# Side-chain changes in a minibinder against a CBS domain-containing protein

The target is a CBS domain-containing protein from Alphaproteobacteria: MTIAAILQERDHEIVHCTPGTSVGDAARLLAERRIGALPVMAAPDGGTSGAVQGIFSERDLLYCLAHEGVAVLDRPVAEVMTSPVISVRRDTAVLDALALMTEQRVRHLPVLEGDGGDGVLVGFLSIGDLVKYRLEKMEREAEAMREYIRSA

The starting binder has 69 residues: LKEIIRNFRIFMPAFLFLTEGVSDDDDDIDYNVHWTKKEREKKFNLPIEVFLLELKVYEIKEKKEKKHQ

The site is mostly helical. Binder helix 1 covers a hydrophobic patch around target Leu95, Leu98, Ile127 and Val131, bordered by Asp96, Arg105 and Arg107. Binder helix 2 follows the target helix from Leu135 to Ile149.

All structures and binding outcomes here are computed, with nothing measured in the lab. Each trial mutates the incumbent, meaning the best design so far, and is compared with it.

## Trial 1: N7V+I60F

Our model suggests that N7V+I60F hinders recognition of the target. In the incumbent, binder Asn7 rests on target Leu95, while binder Ile60 meets target Tyr148, Ile149 and Ala152. The variant cannot be placed reliably, so its contacts offer no explanation and neither mutation can be singled out.

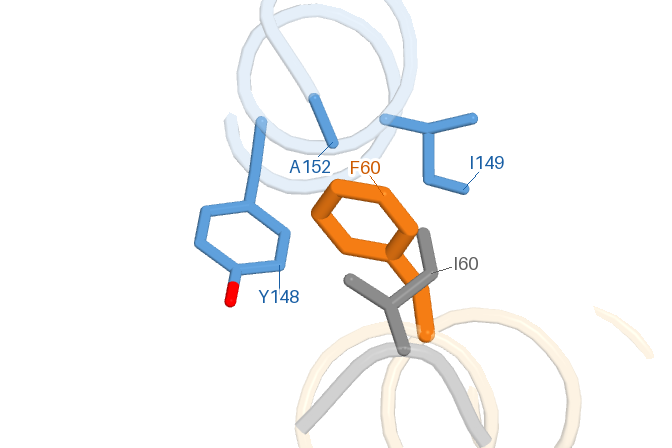
I60F, overlaid on the earlier pose, with the old side chain gray, the new one orange, and target Tyr148, Ile149 and Ala152 blue. Only one of the repeated predictions is pictured each time, with dashes for its possible hydrogen bonds; only those that persist from model to model count as bonds in the text.

## Trial 2: Y31G

With Y31G, the binder is expected to outbind the incumbent. The loop tyrosine leans on target Ile35, whereas glycine makes no lasting contact, and binder Glu20 gains a salt bridge to target Arg107. A smaller, more flexible loop residue may let the binder settle better. Y31G is carried forward.

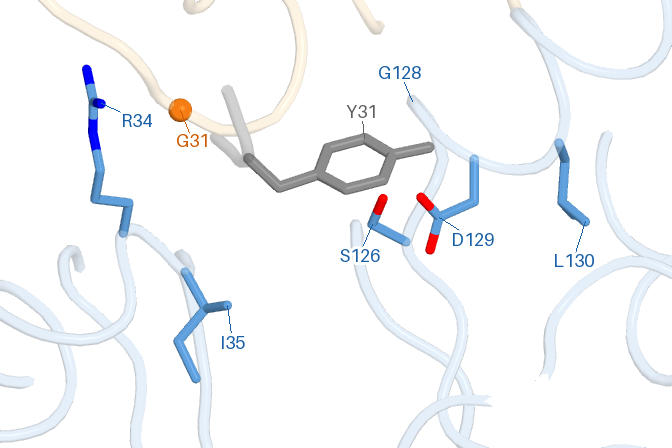
Y31G near target Arg34, Ile35 and Asp129.

## Trial 3: E20V+I60M

E20V+I60M is predicted to make a poorer binder. Valine cannot form the salt bridges from binder Glu20 to target Arg105 and Arg107, and Met60 keeps target Tyr148 and Ile149 but loses Ala152. Binder Phe17 and Trp35 also lose packing. The missing charge is a plausible cause, though it is not tested alone.

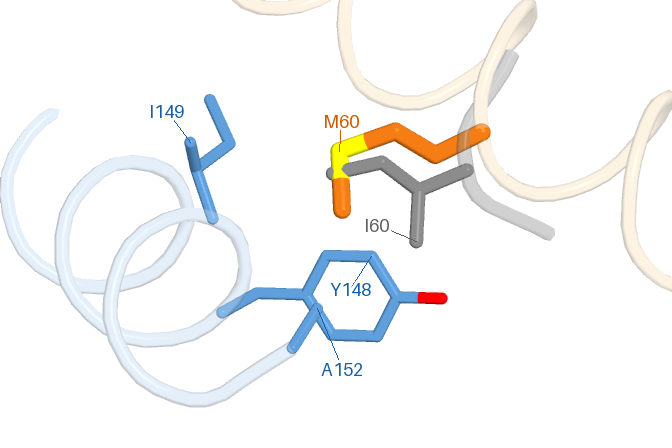
I60M beside target Tyr148, Ile149 and Ala152.

## Trial 4: L46F

Per the model, L46F probably lowers affinity. Leu46, in binder helix 2, touches target Leu135, Met138 and Glu139, and phenylalanine trades Leu135 for Ala142. Binder Lys43 and Pro47 also come off target Leu135, suggesting that the ring disturbs the packing around it.

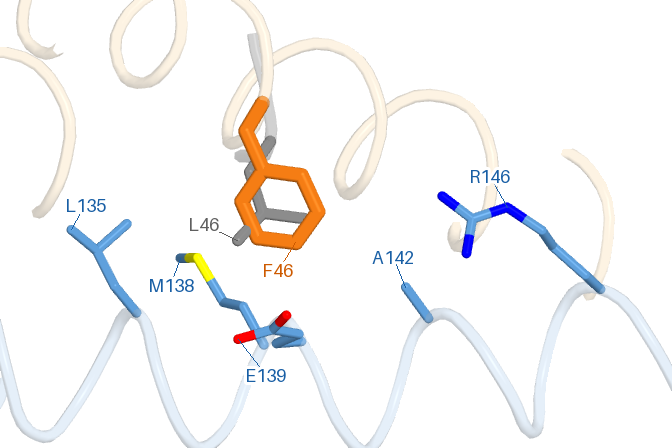
L46F among target Leu135, Met138, Glu139 and Ala142.

## Trial 5: L46Y

Our model suggests that L46Y greatly hinders recognition. Tyrosine keeps target Met138 and Glu139, but both it and binder Lys43 lose target Leu135. A ring again seems to fit less well than leucine. The hydroxyl may add a desolvation cost, although the contacts do not explain the larger drop.

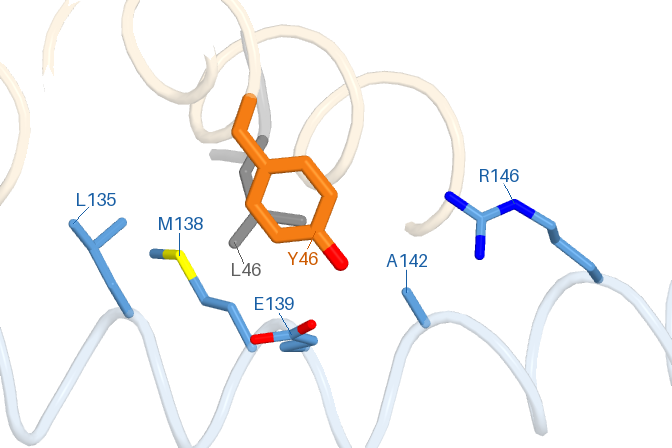
L46Y among target Leu135, Met138 and Glu139.

## Trial 6: K56L

With K56L, predicted binding tracks the incumbent closely. Either side chain at this helix 2 position lies against target Ile149. Lysine's aliphatic stem probably supplies the useful packing already, and Lys56 stays in the binder.

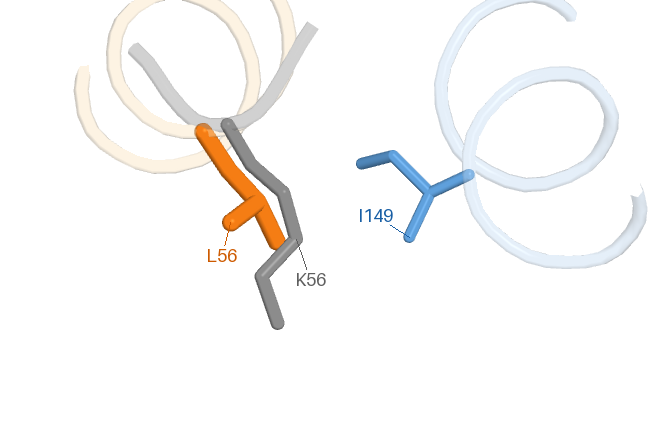
K56L next to target Ile149.

## Trial 7: I10Y

I10Y is predicted to leave a far poorer binder. Ile10, in binder helix 1, sits on target Leu95 and Ala99, while tyrosine only grazes Leu95. The bridge from binder Glu20 to target Arg107 also goes. This spot seems to suit a compact aliphatic group better than a long, polar-tipped ring.

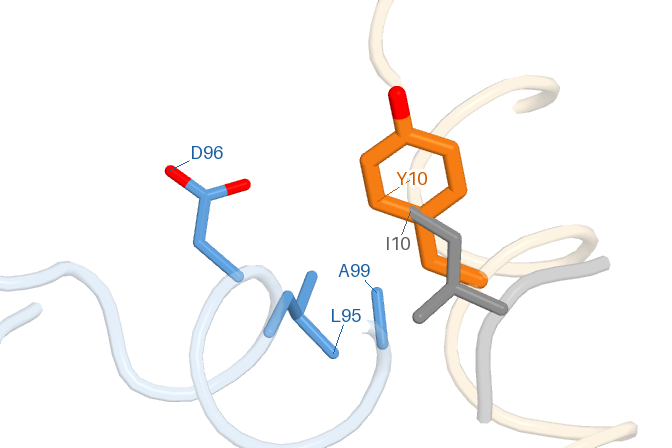
I10Y facing target Leu95, Asp96 and Ala99.

## Trial 8: F17Y+L46F

Per the model, F17Y+L46F probably reduces affinity. Binder Tyr17 adds a hydrogen bond to the backbone of target Arg105 and touches Thr102, but gives up Met101 and Val106. Binder Phe46 again loses target Leu135, as do binder Trp35, Lys43 and Pro47. L46F is unfavorable alone, so it could account for the result.

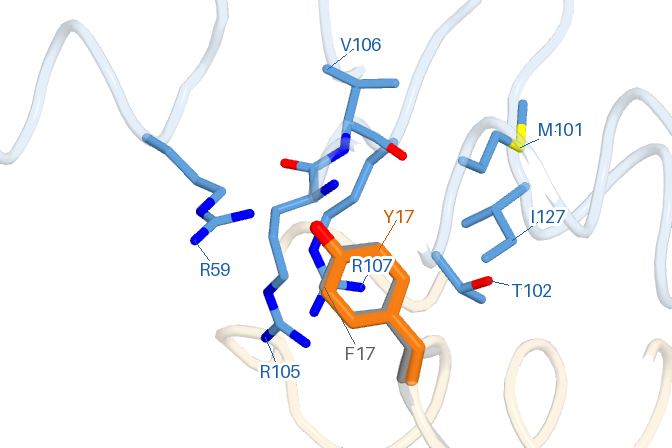
F17Y with target Met101, Thr102, Arg105, Val106 and Arg107.

## Trial 9: P47I

Our model suggests that P47I greatly enhances recognition. Both residues contact target Leu135 and Met138. Binder Phe15 shifts from target Val131 to Leu135, while binder Leu46 loses target Leu135 and Met138. Isoleucine offers more hydrophobic surface and restores the backbone NH that proline lacks, so better packing or a more regular helix 2 may be responsible. P47I joins Y31G in the incumbent.

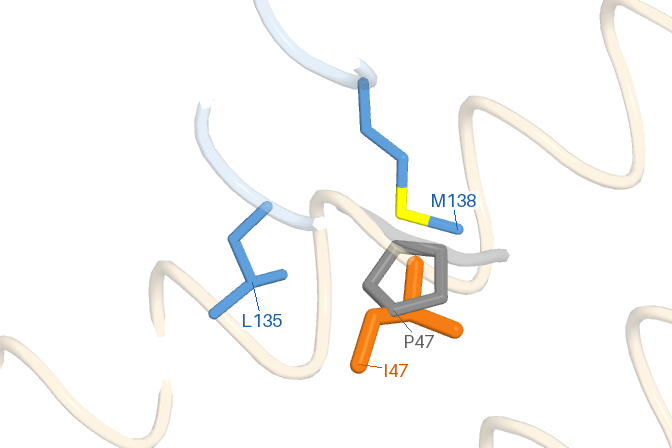
P47I against target Leu135 and Met138.

## Trial 10: F17Y

With F17Y alone, the binder is expected to match the incumbent. In helix 1, tyrosine adds hydrogen bonds to the backbone of target Arg105 and Val106 but loses phenylalanine's packing against Met101 and Thr102. The polar gains may simply offset that loss, and the binder keeps Phe17.

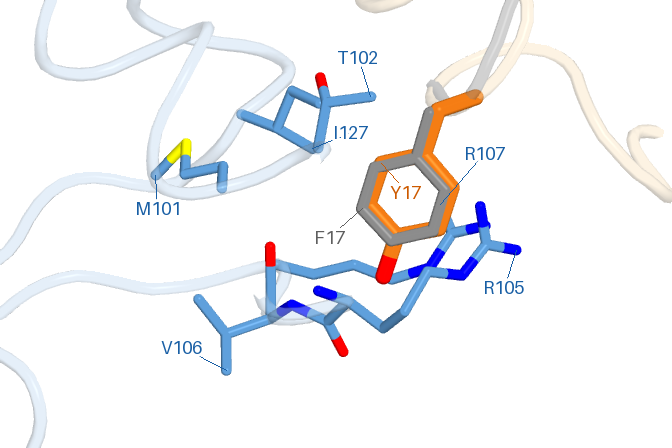
F17Y with target Arg105, Val106, Arg107 and Ile127.

## Trial 11: P13T

P13T is predicted to leave binding about the same. Threonine sits against target Thr102, which proline only brushes, but binder Phe15 loses target Leu135 and binder Phe17 loses target Met101. Replacing a helical proline is evidently no automatic gain, and this mutation is not kept.

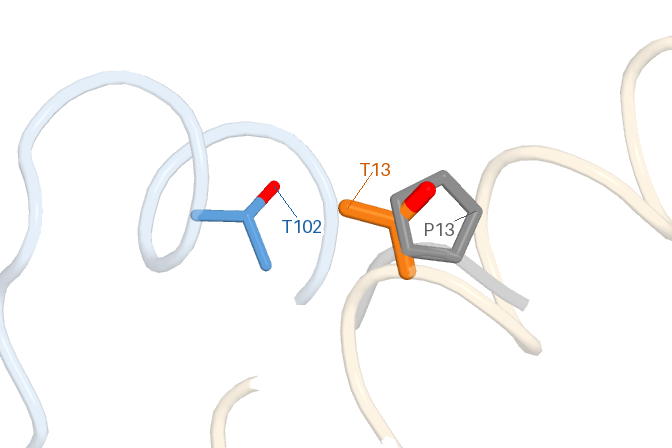
P13T beside target Thr102.

## Trial 12: F15W+L18G

Per the model, F15W+L18G probably weakens binding. Binder Trp15 keeps target Leu135 and adds Val131. Binder Leu18 covers target Ile127, Gly128 and Val131, whereas glycine only skims Arg107 and Ile127. Glycine could leave a gap and loosen helix 1, but its effect cannot be separated from tryptophan's.

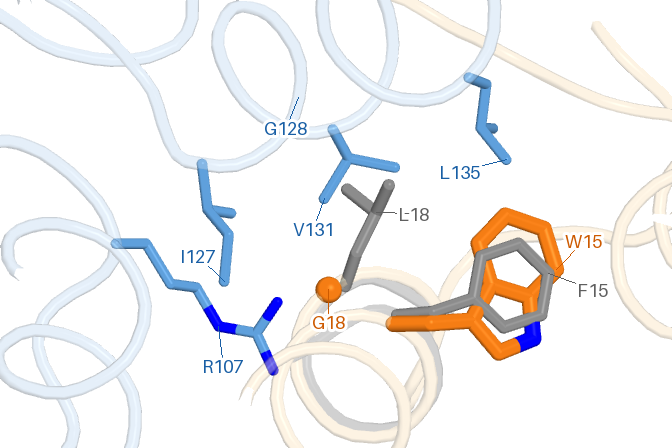
F15W+L18G around target Ile127, Gly128, Val131 and Leu135.

## Trial 13: F17E+G31I

Our model suggests that F17E+G31I impairs recognition. Binder Phe17 nestles among target Met101, Thr102, Arg105, Val106, Arg107 and Ile127, and glutamate replaces all that with a salt bridge to Arg107. Binder Ile31 rests on target Arg34, which glycine hardly reaches, and binder Glu20 loses its bridge to target Arg105. An ion pair probably cannot repay the lost aromatic packing, though the loop mutation may contribute too.

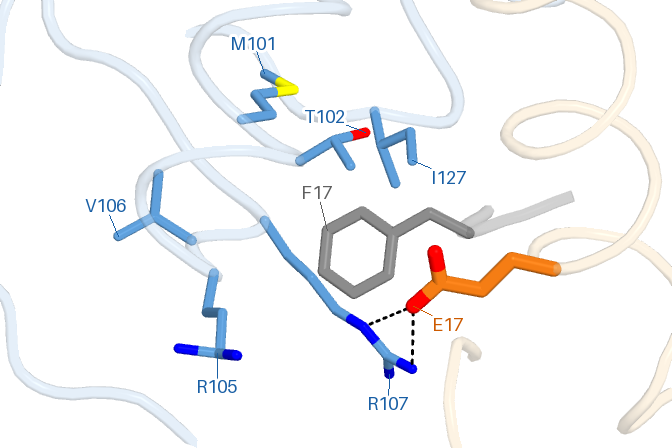
F17E among target Met101, Arg105, Arg107 and Ile127.

## Trial 14: I29R

With I29R, computed binding stays close to the incumbent's. Ile29, in the binder's first strand, scarcely meets target Glu58, while arginine forms a salt bridge with it. The attraction may only just cover the cost of desolvating and ordering the charges. The mutation is left behind.

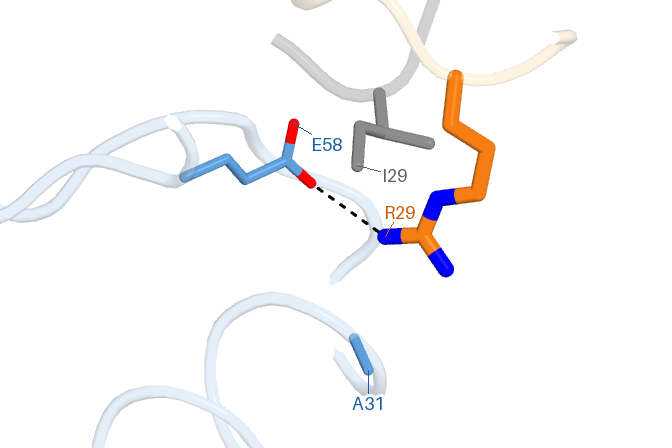
I29R near target Ala31 and Glu58.

## Trial 15: L53R

L53R is predicted to make a much poorer binder. Leu53, in binder helix 2, lies on target Ala142, Met145 and Arg146. Arginine hydrogen-bonds to the backbone of target Ala142 and reaches Ile149, but brings its positive charge close to Arg146. Binder Glu49 loses its bridge to that arginine, as does binder Glu20 to target Arg107. Both extra length and repulsion are likely liabilities.

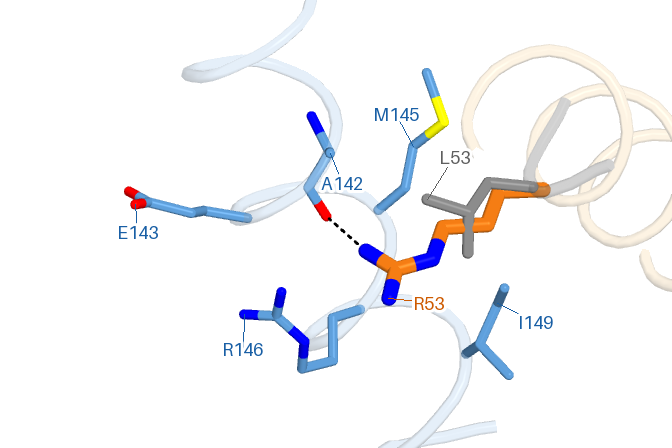
L53R with target Ala142, Met145, Arg146 and Ile149.

## Trial 16: I47N

Per the model, I47N probably lowers affinity. Binder Ile47 spans target Leu135 and Met138, while asparagine retains only Met138. A polar amide seems ill suited to this greasy surface, which suggests that isoleucine provides more than a backbone NH.

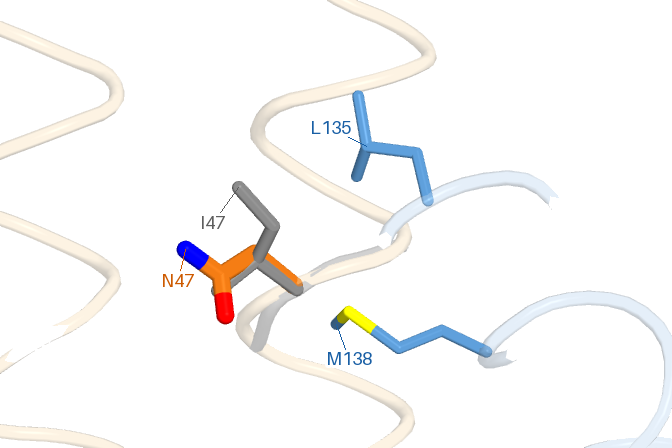
I47N against target Leu135 and Met138.

## Trial 17: F11V+D28L

Our model suggests that F11V+D28L enhances recognition. Binder Phe11 touches target Leu95, Leu98, Val131, Arg134, Leu135 and Met138, and valine keeps only Met138. Binder position 28, in the first strand, has no stable target contact before or after.

Meanwhile, binder Ile10 gains target Leu98, and binder Asp30 hydrogen-bonds to target Ser126 and meets Gly128. The smaller residue may let the binder reseat, or leucine may steady the strand. Neither mutation is isolated, and both are carried forward.

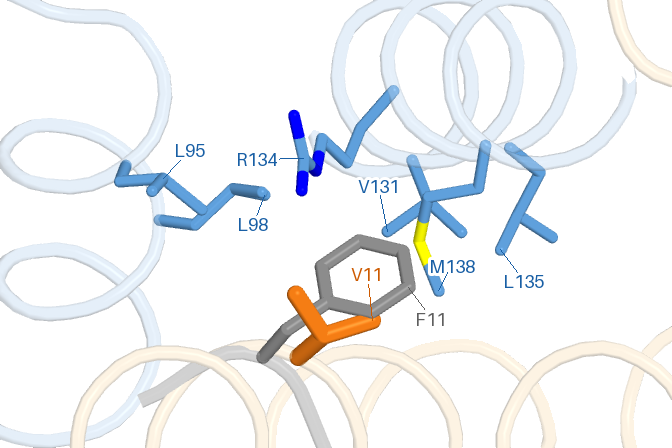
F11V amid target Leu95, Leu98, Val131, Arg134, Leu135 and Met138.

## Trial 18: L46M+L53W

With L46M+L53W, the binder is expected to underperform the incumbent. Both new side chains keep the leucines' contacts, with Met46 adding target Met138 and Trp53 adding target Ile149. However, binder Ile47 loses target Met138, and binder Glu49 loses its bridge to target Arg146, although binder Lys43 gains one to target Glu139. Either longer side chain may be displacing its neighbors.

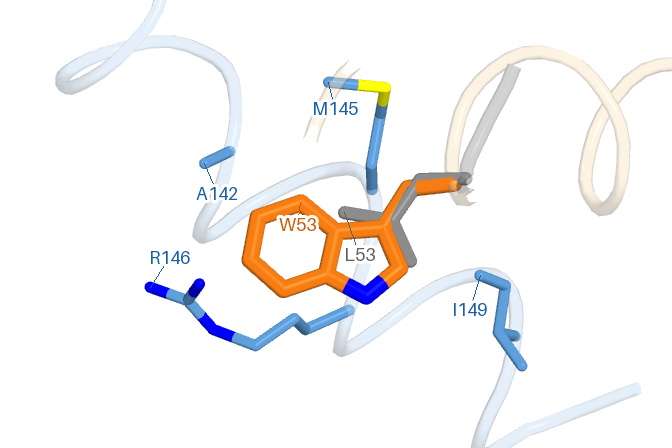
L53W with target Ala142, Met145, Arg146 and Ile149.

## What this target wants

The best design carries F11V+D28L+Y31G+P47I. It has a confidently modelled interface and is predicted to bind far better than the start.

Its sequence is: LKEIIRNFRIVMPAFLFLTEGVSDDDDLIDGNVHWTKKEREKKFNLIIEVFLLELKVYEIKEKKEKKHQ

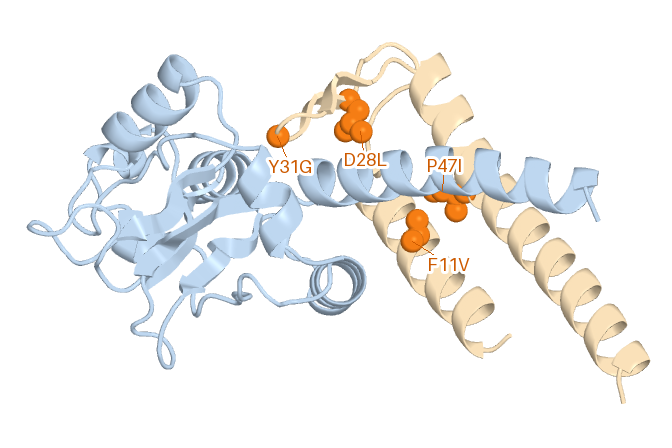
The final complex, with the target pale blue, the binder pale orange, and side chains that differ from the start as orange spheres.

Along binder helix 2, the predictions favor medium-sized aliphatic residues: Ile47 on target Leu135 and Met138, Leu46 beside it, and Leu53 on target Ala142 and Met145. On helix 1, they favor compact Ile10 and an aromatic ring at 17, either phenylalanine or tyrosine. Paired mutations also point, less firmly, to keeping binder Leu18 and to Val11 together with Leu28.

Around this core, the favored design pairs binder Glu20 with target Arg105 and Arg107, binder Glu49 with target Arg146, and binder Arg6 with target Asp96. Glycine is preferred to tyrosine at binder position 31.

The predictions argue against tyrosine at binder position 10, phenylalanine or tyrosine at 46, asparagine at 47 and arginine at 53. Extra hydrogen bonds or salt bridges do not reliably help, so avoid buying them at the expense of hydrophobic fit.